# Editing an antibody against an ArsR/SmtB transcription factor

The surface this antibody Fv covers is a patch of helices and adjoining loops on an ArsR/SmtB family transcription factor from the Terrabacteria group. All structures and effects on binding described here come from computation, not experiment.

Target sequence: MDGRQVFDSLAGDARRFHALADPNRLAILCALQQGEKCACELLEDLQISQPTLSHHMKLLVGSGLVAVRKEGRWMHYSIVPEAAQSFRVMMEQYARCACEEDASISCFS

Starting antibody: VH: DVQLQESGPSLVKPSQTLSLTCSVTGDSLNIYIWSWIRKFPGNRLEYMGYVDSDGNTSYNPSLKSRISITRDTSKNQYYLDLNSVTTEDTATYYCANTIENYWGQGTLVTVSA VL: DIVLTQSPATLSVTPGNSVSLSCRASQSVNQPLHWYQQKSHESPRLLIKYASLLESGIPSRFSGSGSGTDFTLSINSVETEDFGMYFCQQDQRNPFTFGGGTKLEIK

Co-folded model of the target and the binder:
């Protein structure tokens, strides 16, 4: 993978982390742990304006963490389970200690 | 990653329309609300309004009959039109998204005969 | 509309002293009350988001508190670079609004 491809991958992951970097977006994810919810239920839970909610949902949907299902005029949101696992793996990748768990090597040898 | 930059005339005559452009560069997928804010010479800030990516608008009621905010997705630009300006509209105009904390540098527009 | 009333309009302080700036909302604002600093010739600089969360890169001498209708920005040990305008802003309800501002100036 060349230097441009590595940078593009890091930028994509940065956008995924950015989707999580807001208390309202985290609160939305917590609310969706209970199952699929419509925009009206989320507005009631968060006490924010509808345009502010729409902004946050655009970021969460764009990150792949949340899916939207249209039913007539209603928008229904849910957590995408495969994406949630992918985010966990991504976080471990960036937080991993430089040391290996190999019995012969410590992180500070 | 997102940069906003205002452009347009620095001088507008009373009764004319003030027209400004905001150019957006970088990852515009993070921008749903496209706002204009202005700072008056007395250092007061006013949230003028926004247009969203679905075309819905919200305007400050004090400007409702004079303001139009529109957007051209193919150019990654959005616009402010303020009709029938007076000297009281002299201000520094910012394009911004305050939810994600993106701000342009601001452009001073003077309304004078 | 949610009207944000800031007081005092002007606050004179000797560097090294601490100050508190008030923002009162005409209706309850749950979380989305934010604080900005603006110096001459600069764009507004976000200091505190959601009443109490310090923005990345902002010195820890800045802090926010409050809920409902009463909010406070505190600056512990004011430095000369802190002089300028301070605004609260709400995005709880349309239209989004700013407070009238507090000017922090050298005494």
């Amino acid at each position: 993978m060349d230097g441009r491809q590595v940078f593009d991958s890091l930028a994509g992951d940065a956008r995924r982390f950015h989707a999580l970097a807001d208390p309202n977006r985290l609160a939305i994810l917590c609310a969706l742990q209970q199952g699929e919810k419509c925009a009206c239920e989320l507005l009631e839970d968060l006490q924010i304006s509808q345009p502010t909610l729409s902004h946050h949902m655009k970021l969460l949907v764009g990150s792949g963490l949340v899916a939207v299902r249209k039913e007539g005029r209603w928008m229904h949101y849910s957590i995408v389970p495969e994406a949630a696992q992918s985010f966990r793996v991504m976080m471990e990748q960036y937080a991993r200690c430089a040391c290996e768990e190999d019995a012969s090597i410590s992180c500070f040898s | 990653d997102v940069q906003l930059q205002e452009s347009g005339p620095s001088l507008v005559k009373p009764s004319q329309t003030l027209s400004l452009t905001c150019s957006v560069t970088g990852d515009s997928l993070n921008i749903y609300i496209w706002s204009w804010i202005r700072k008056f010479p007395g250092n007061r800030l006013e949230y003028m309004g926004y247009v969203d990516s679905d075309g819905n608008t919200s305007y400050n009621p004090s400007l409702k009959s004079r303001i139009s905010i529109t957007r051209d997705t193919s150019k990654n630009q959005y616009y402010l039109d303020l009709n029938s300006v007076t000297t009281e509209d002299t201000a520094t105009y910012y394009c911004a998204n305050t939810i994600e904390n993106y701000w342009g540098q601001g452009t001073l527009v003077t309304v004078s005969a | 509309d949610i009207v944000l009333t800031q007081s005092p309009a002007t606050l004179s302080v000797t560097p090294g002293n601490s100050v508190s700036l008030s923002c009162r909302a005409s209706q309850s604002v749950n979380q989305p009350l934010h604080w900005y600093q603006q110096k001459s010739h600069e764009s507004p600089r976000l200091l505190i988001k959601y009443a109490s969360l310090l923005e990345s890169g902002i010195p820890s001498r800045f802090s926010g508190s409050g809920s409902g209708t009463d909010f406070t920005l505190s600056i512990n040990s004011v430095e000369t670079e802190d002089f300028g305008m301070y605004f609260c802003q709400q995005d709880q309800r349309n239209p989004f609004t700013f407070g009238g501002g507090t000017k922090l100036e050298i005494k």

Numbering is sequential along each chain, and antibody residues are marked heavy or light. Each design is made from, and compared with, the best design so far.

## Light Pro32→Gln and light Asn94→Tyr

Light Pro32 in CDR-L1 has no steady target contact, and light Asn94 in CDR-L3 grazes target Pro51. What happens when they become glutamine and tyrosine?

The design ranks higher, and both edits stay. Light Gln32 hydrogen-bonds to target Asn24 and rests against Ile48, while light Tyr94 still only grazes Pro51. Heavy Ile99 loses its contact with target Thr52. Glutamine's reach and polar tip may help, but neither edit is tested alone.

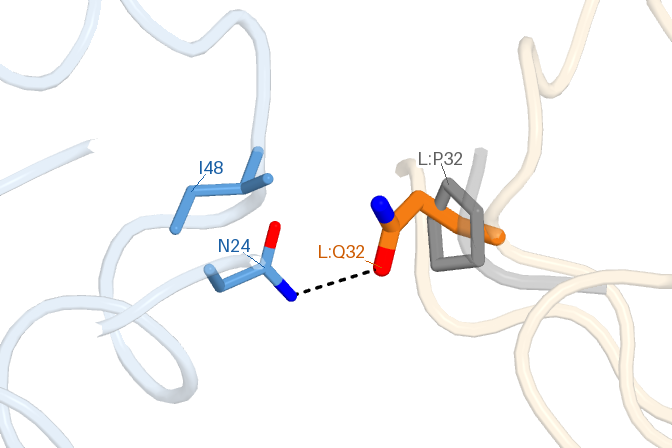
Light Pro32→Gln, with the old side chain gray, the new one orange, and target Asn24 and Ile48 blue. These views use one predicted model apiece and draw its polar contacts as dashes; only those that persist from model to model count as bonds in the text.

## Light Gln92→Ala

In CDR-L3, light Gln92 hydrogen-bonds to the backbone of target Gln47. How does alanine compare?

It ranks higher and is carried forward. Light Ala92 makes a backbone-to-backbone hydrogen bond with target Ser49, so a small side chain may let the two loops settle together.

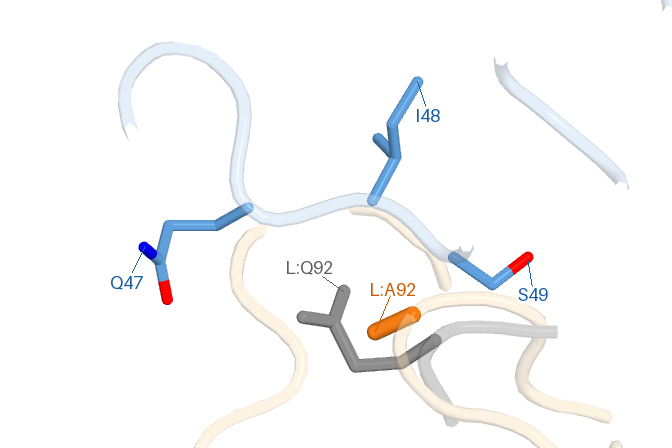
Light Gln92→Ala beside target Gln47, Ile48 and Ser49.

## Light Arg93→Gly

Light Arg93, also in CDR-L3, brushes target Ser49. What does glycine do here?

The ranking is about level, so arginine stays. Glycine brushes the same serine, suggesting that the long side chain adds little.

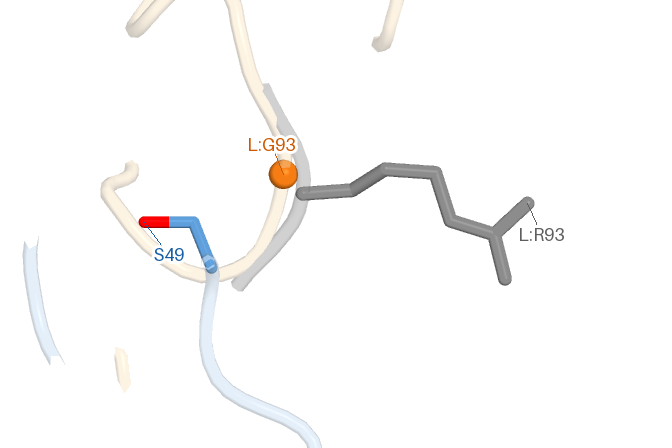
Light Arg93→Gly near target Ser49.

## Heavy Ile33→Gln

Heavy Ile33 in CDR-H1 lies against target His55. How does glutamine fare in its place?

This design ranks far lower and is dropped. No reliable bound arrangement emerges, though a polar amide plausibly suits this spot less well than a branched hydrocarbon.

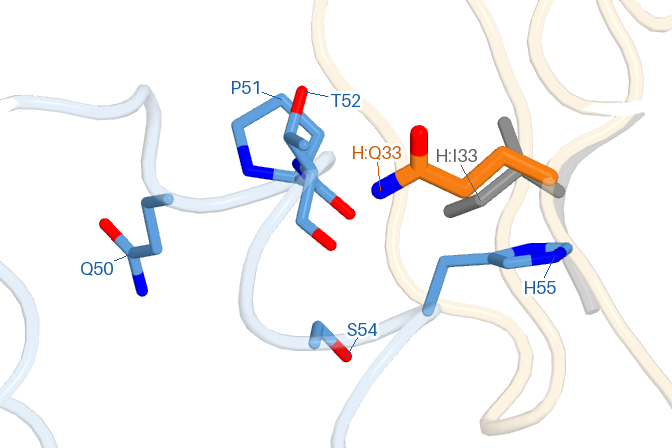
Heavy Ile33→Gln laid onto the earlier design's pose, near target Pro51, Thr52 and His55.

## Light Gln31→Lys

Light Gln31 in CDR-L1 makes no lasting contact with the target. What follows from putting lysine there?

The rank is essentially unchanged, and the edit is not kept. Lysine finds no steady partner either, so its charge is probably too remote to matter.

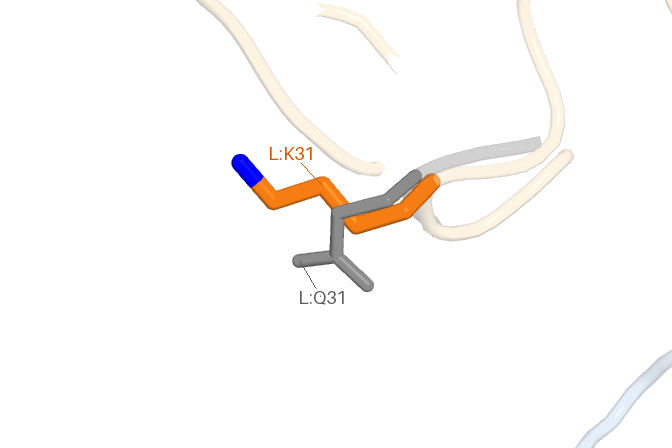
Light Gln31→Lys, with no target residue close enough to draw.

## Heavy Ile99→Asn

Heavy Ile99 in CDR-H3 sits against target Thr52 and His55. What if it becomes asparagine?

Asparagine ranks far lower, so isoleucine remains. The antibody cannot be placed with confidence. A likely reason is that burying an amide strips it of water while supplying little nonpolar surface.

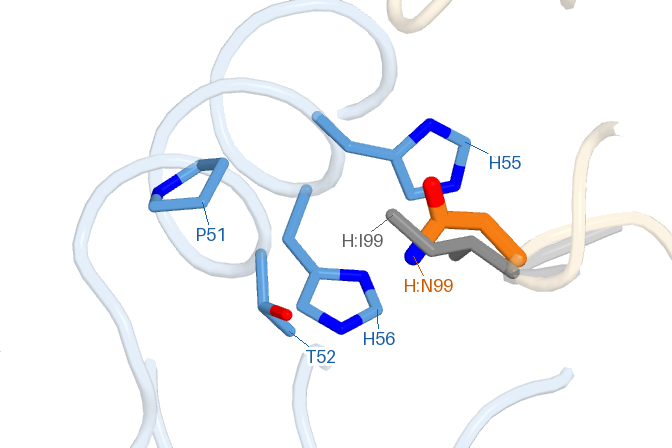
Heavy Ile99→Asn among target Pro51, Thr52, His55 and His56.

## Heavy Asp27→Glu

Heavy Asp27 in CDR-H1 forms a salt bridge with target Arg15. How does glutamate, one carbon longer, compare?

It ranks lower and is set aside. The bridge survives, but heavy Leu29 loses target Arg15, and heavy Asn30 loses target His18 and Leu59. Heavy Ile31 now meets Leu59, and heavy Ser53 meets target Lys58. The extra length seems to shift the loop unfavorably.

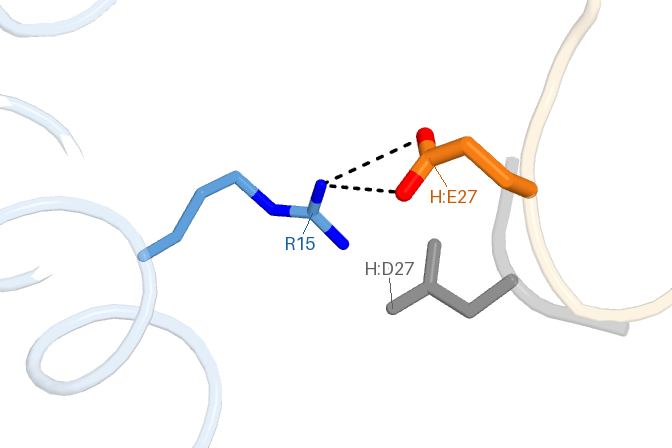
Heavy Asp27→Glu beside target Arg15.

## Heavy Ile31→Ser

Heavy Ile31 in CDR-H1 touches target His55 lightly. What is the effect of serine?

The design ranks far lower, has no dependable pose and is discarded. So faint a contact does not explain the drop; isoleucine may support the loop's shape.

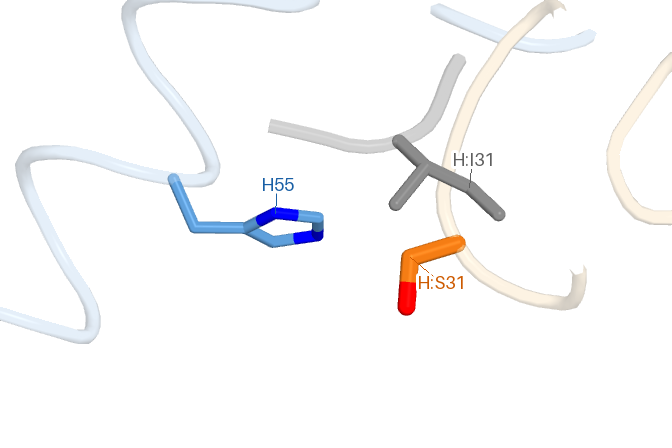
Heavy Ile31→Ser near target His55.

## Heavy Ile99→Phe

Heavy Ile99 still rests on target Thr52 and His55. How does phenylalanine fare there?

Ranking higher, this becomes the best design so far. The ring touches the same two residues, and light Asp91 gains a backbone hydrogen bond to Thr52. Heavy Ile33 loses its packing against His55, and heavy Glu100 its salt bridge with target Arg25. Fuller nonpolar packing may outweigh those losses.

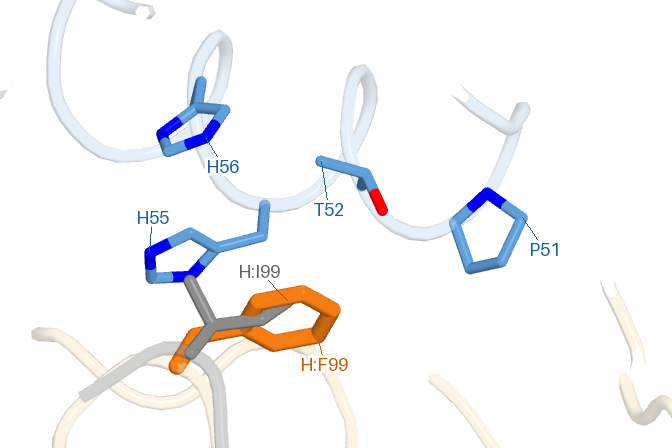
Heavy Ile99→Phe among target Pro51, Thr52, His55 and His56.

## Heavy Ile33→Gln alongside heavy Phe99

Heavy Ile33 now just skims target Pro51 and His55. What does glutamine do in this setting?

Again it ranks far lower, without a trustworthy pose, and isoleucine stays. The light contacts do not account for this, which hints that the hydrophobic side chain also supports the antibody's own structure.

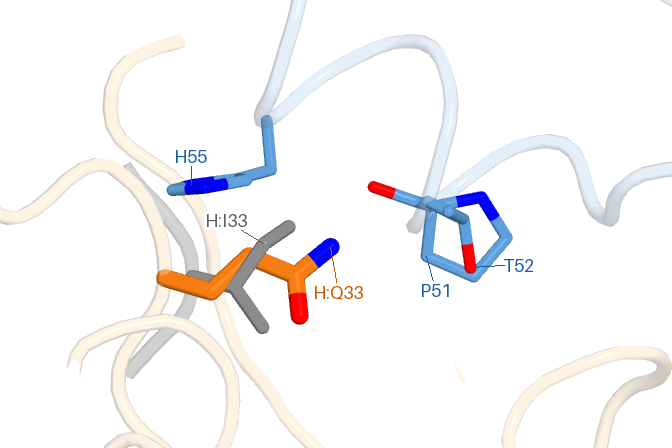
Heavy Ile33→Gln laid onto the earlier design's pose, beside target Pro51, Thr52 and His55.

## Heavy Asn30→Thr

Heavy Asn30 in CDR-H1 leans on target Leu59. What happens with threonine?

The edit ranks lower and is left behind. Threonine only grazes target Lys58, which gains contact with heavy Ser53 but loses heavy Tyr32. Salt bridges from heavy Asp27 to target Arg15 and from light Lys49 to target Asp22 disappear. Branching close to the backbone may reshape the loop.

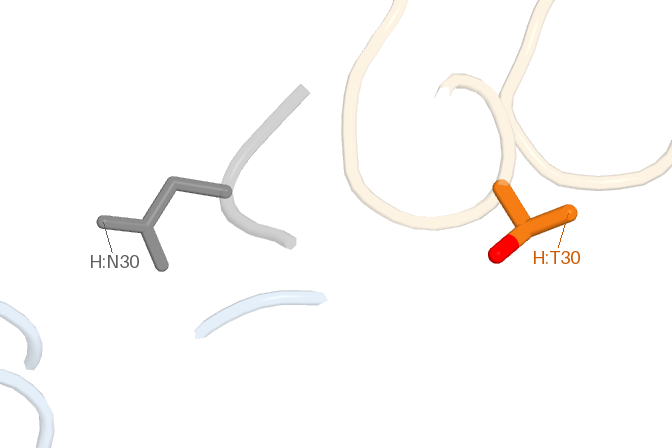
Heavy Asn30→Thr, with the old binder laid onto the new pose and no target residue close enough to draw.

## Light Tyr50→Ile

Light Tyr50 in CDR-L2 lies across target Asp22, Pro23 and Asn24, hydrogen-bonding to Asp22 and Asn24. How does isoleucine compare?

It ranks far lower, so tyrosine is retained. Isoleucine reaches only Pro23, while light Lys49 loses its salt bridge and light Tyr94 its contact with target Pro51. This stretch appears to need both a broad ring and a polar group.

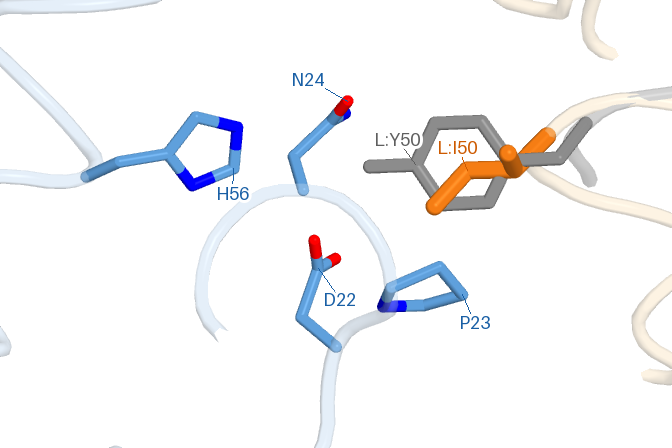
Light Tyr50→Ile near target Asp22, Pro23 and Asn24.

## Light Phe96→Trp

Light Phe96 in CDR-L3 presses against target Pro51. What comes of making it tryptophan?

The result ranks lower and is not adopted. Tryptophan keeps the proline contact and adds a hydrogen bond to target Ser49, but the light Lys49 bridge is lost. Accommodating the larger ring may cost more than the bond returns.

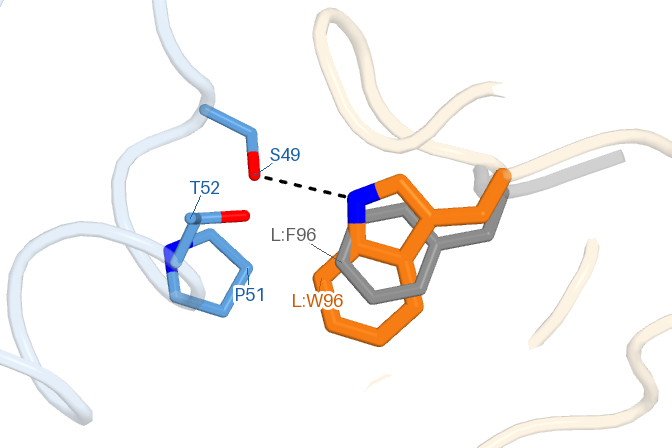
Light Phe96→Trp beside target Ser49, Pro51 and Thr52.

## Light Ala92→Arg

Light Ala92 bonds backbone to backbone with target Ser49. How does arginine do here?

Arginine ranks lower, and alanine stays. The backbone bond persists, and arginine lies against target Gln47, hydrogen-bonding to its side chain and backbone, while the light Lys49 bridge goes. As with glutamine, pinning a long, flexible side chain against Gln47 may not repay its cost.

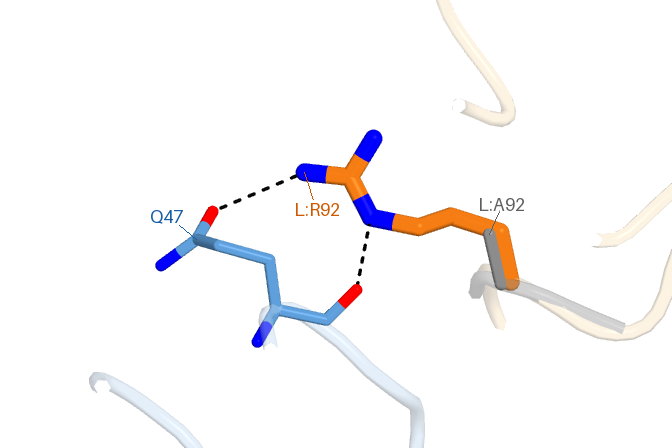
Light Ala92→Arg beside target Gln47.

## Light Asp91→Leu

Light Asp91 in CDR-L3 has a backbone hydrogen bond to target Thr52. What does leucine change?

The design ranks far lower and is rejected. That bond remains, and only the light Lys49 bridge is lost, which hardly explains so large a fall. Aspartate's small size or charge may help organize the loop.

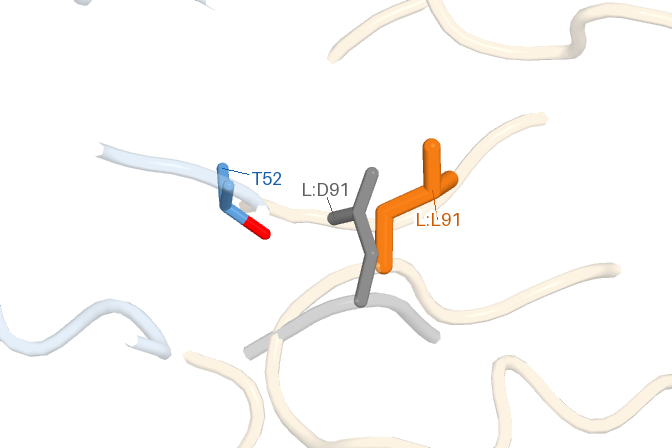
Light Asp91→Leu near target Thr52.

## Light Arg93→Gly alongside heavy Phe99

Light Arg93 now brushes target Gln47 and Ser49. How does glycine fare in this setting?

This time it ranks higher and is kept. Glycine merely skims Ser49, so its contacts offer no explanation. Its flexibility may suit the loop once heavy Phe99, the only edit kept since the earlier attempt, is present.

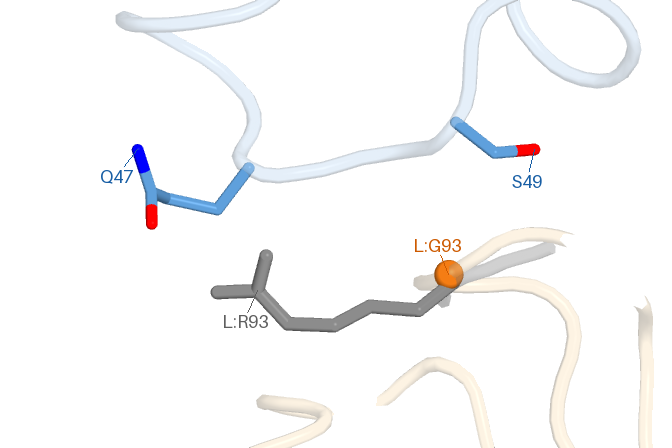
Light Arg93→Gly near target Gln47 and Ser49.

## Heavy Phe99→Met and light Asp91→Tyr

Heavy Phe99 rests on target Thr52 and His55, while light Asp91 makes backbone hydrogen bonds to target Ser49 and Thr52. What if they become methionine and tyrosine?

Together they rank far lower, and neither is kept. Methionine retains both contacts, but tyrosine bonds only to Thr52. Heavy Tyr32 gains contact with His55, and light Tyr50 loses its hydrogen bond to target Asn24. The earlier leucine result casts suspicion on replacing light Asp91, though the two effects cannot be separated.

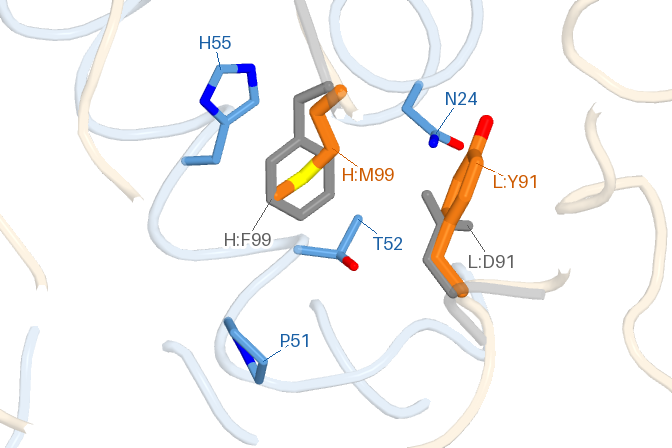
Heavy Phe99→Met and light Asp91→Tyr among target Asn24, Pro51, Thr52 and His55.

## What this target wants from a binder

The best design overall carries heavy Ile99→Phe with light Pro32→Gln, Gln92→Ala, Arg93→Gly and Asn94→Tyr. It ranks far higher than the start, and its interface is predicted with moderate confidence.

Its sequence: VH: DVQLQESGPSLVKPSQTLSLTCSVTGDSLNIYIWSWIRKFPGNRLEYMGYVDSDGNTSYNPSLKSRISITRDTSKNQYYLDLNSVTTEDTATYYCANTFENYWGQGTLVTVSA VL: DIVLTQSPATLSVTPGNSVSLSCRASQSVNQQLHWYQQKSHESPRLLIKYASLLESGIPSRFSGSGSGTDFTLSINSVETEDFGMYFCQQDAGYPFTFGGGTKLEIK

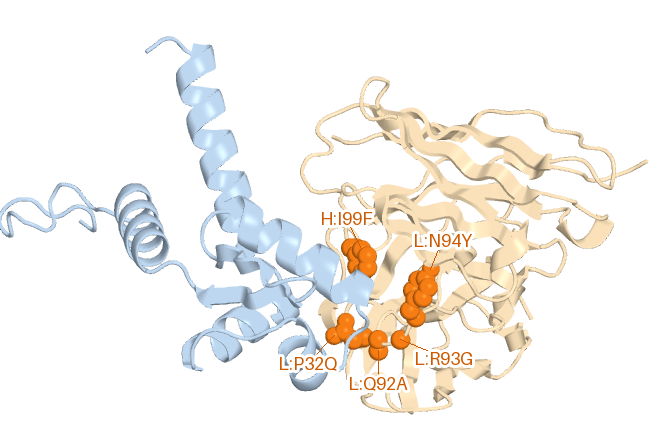
The whole final complex, with the target pale blue, the binder pale orange, and side chains that differ from the start as orange spheres.

The predictions favor nonpolar packing along the target helix that holds Pro51, Thr52 and His55, supplied by heavy Phe99, Ile33 and Tyr50 and by light Tyr94 and Phe96. Heavy Tyr32 covers target Ser54 and Lys58.

Around this patch they favor well-fitted polar groups. The short acid of heavy Asp27 meets target Arg15, and heavy Glu100 bonds to target His18 and His55. Light Tyr50 spans target Asp22 to Asn24, with light Gln32 also reaching Asn24. Near target Ser49, the preference is for backbone bonding from a loop of small residues: light Asp91, Ala92 and, alongside heavy Phe99, Gly93.

The predictions argue against polar replacements at heavy 31, 33 and 99, glutamate at heavy 27, threonine at heavy 30, loss of light Tyr50, and added bulk at light 91, 92 or 96. An extra hydrogen bond need not improve predicted binding, and a residue that scarcely touches the target can still matter greatly.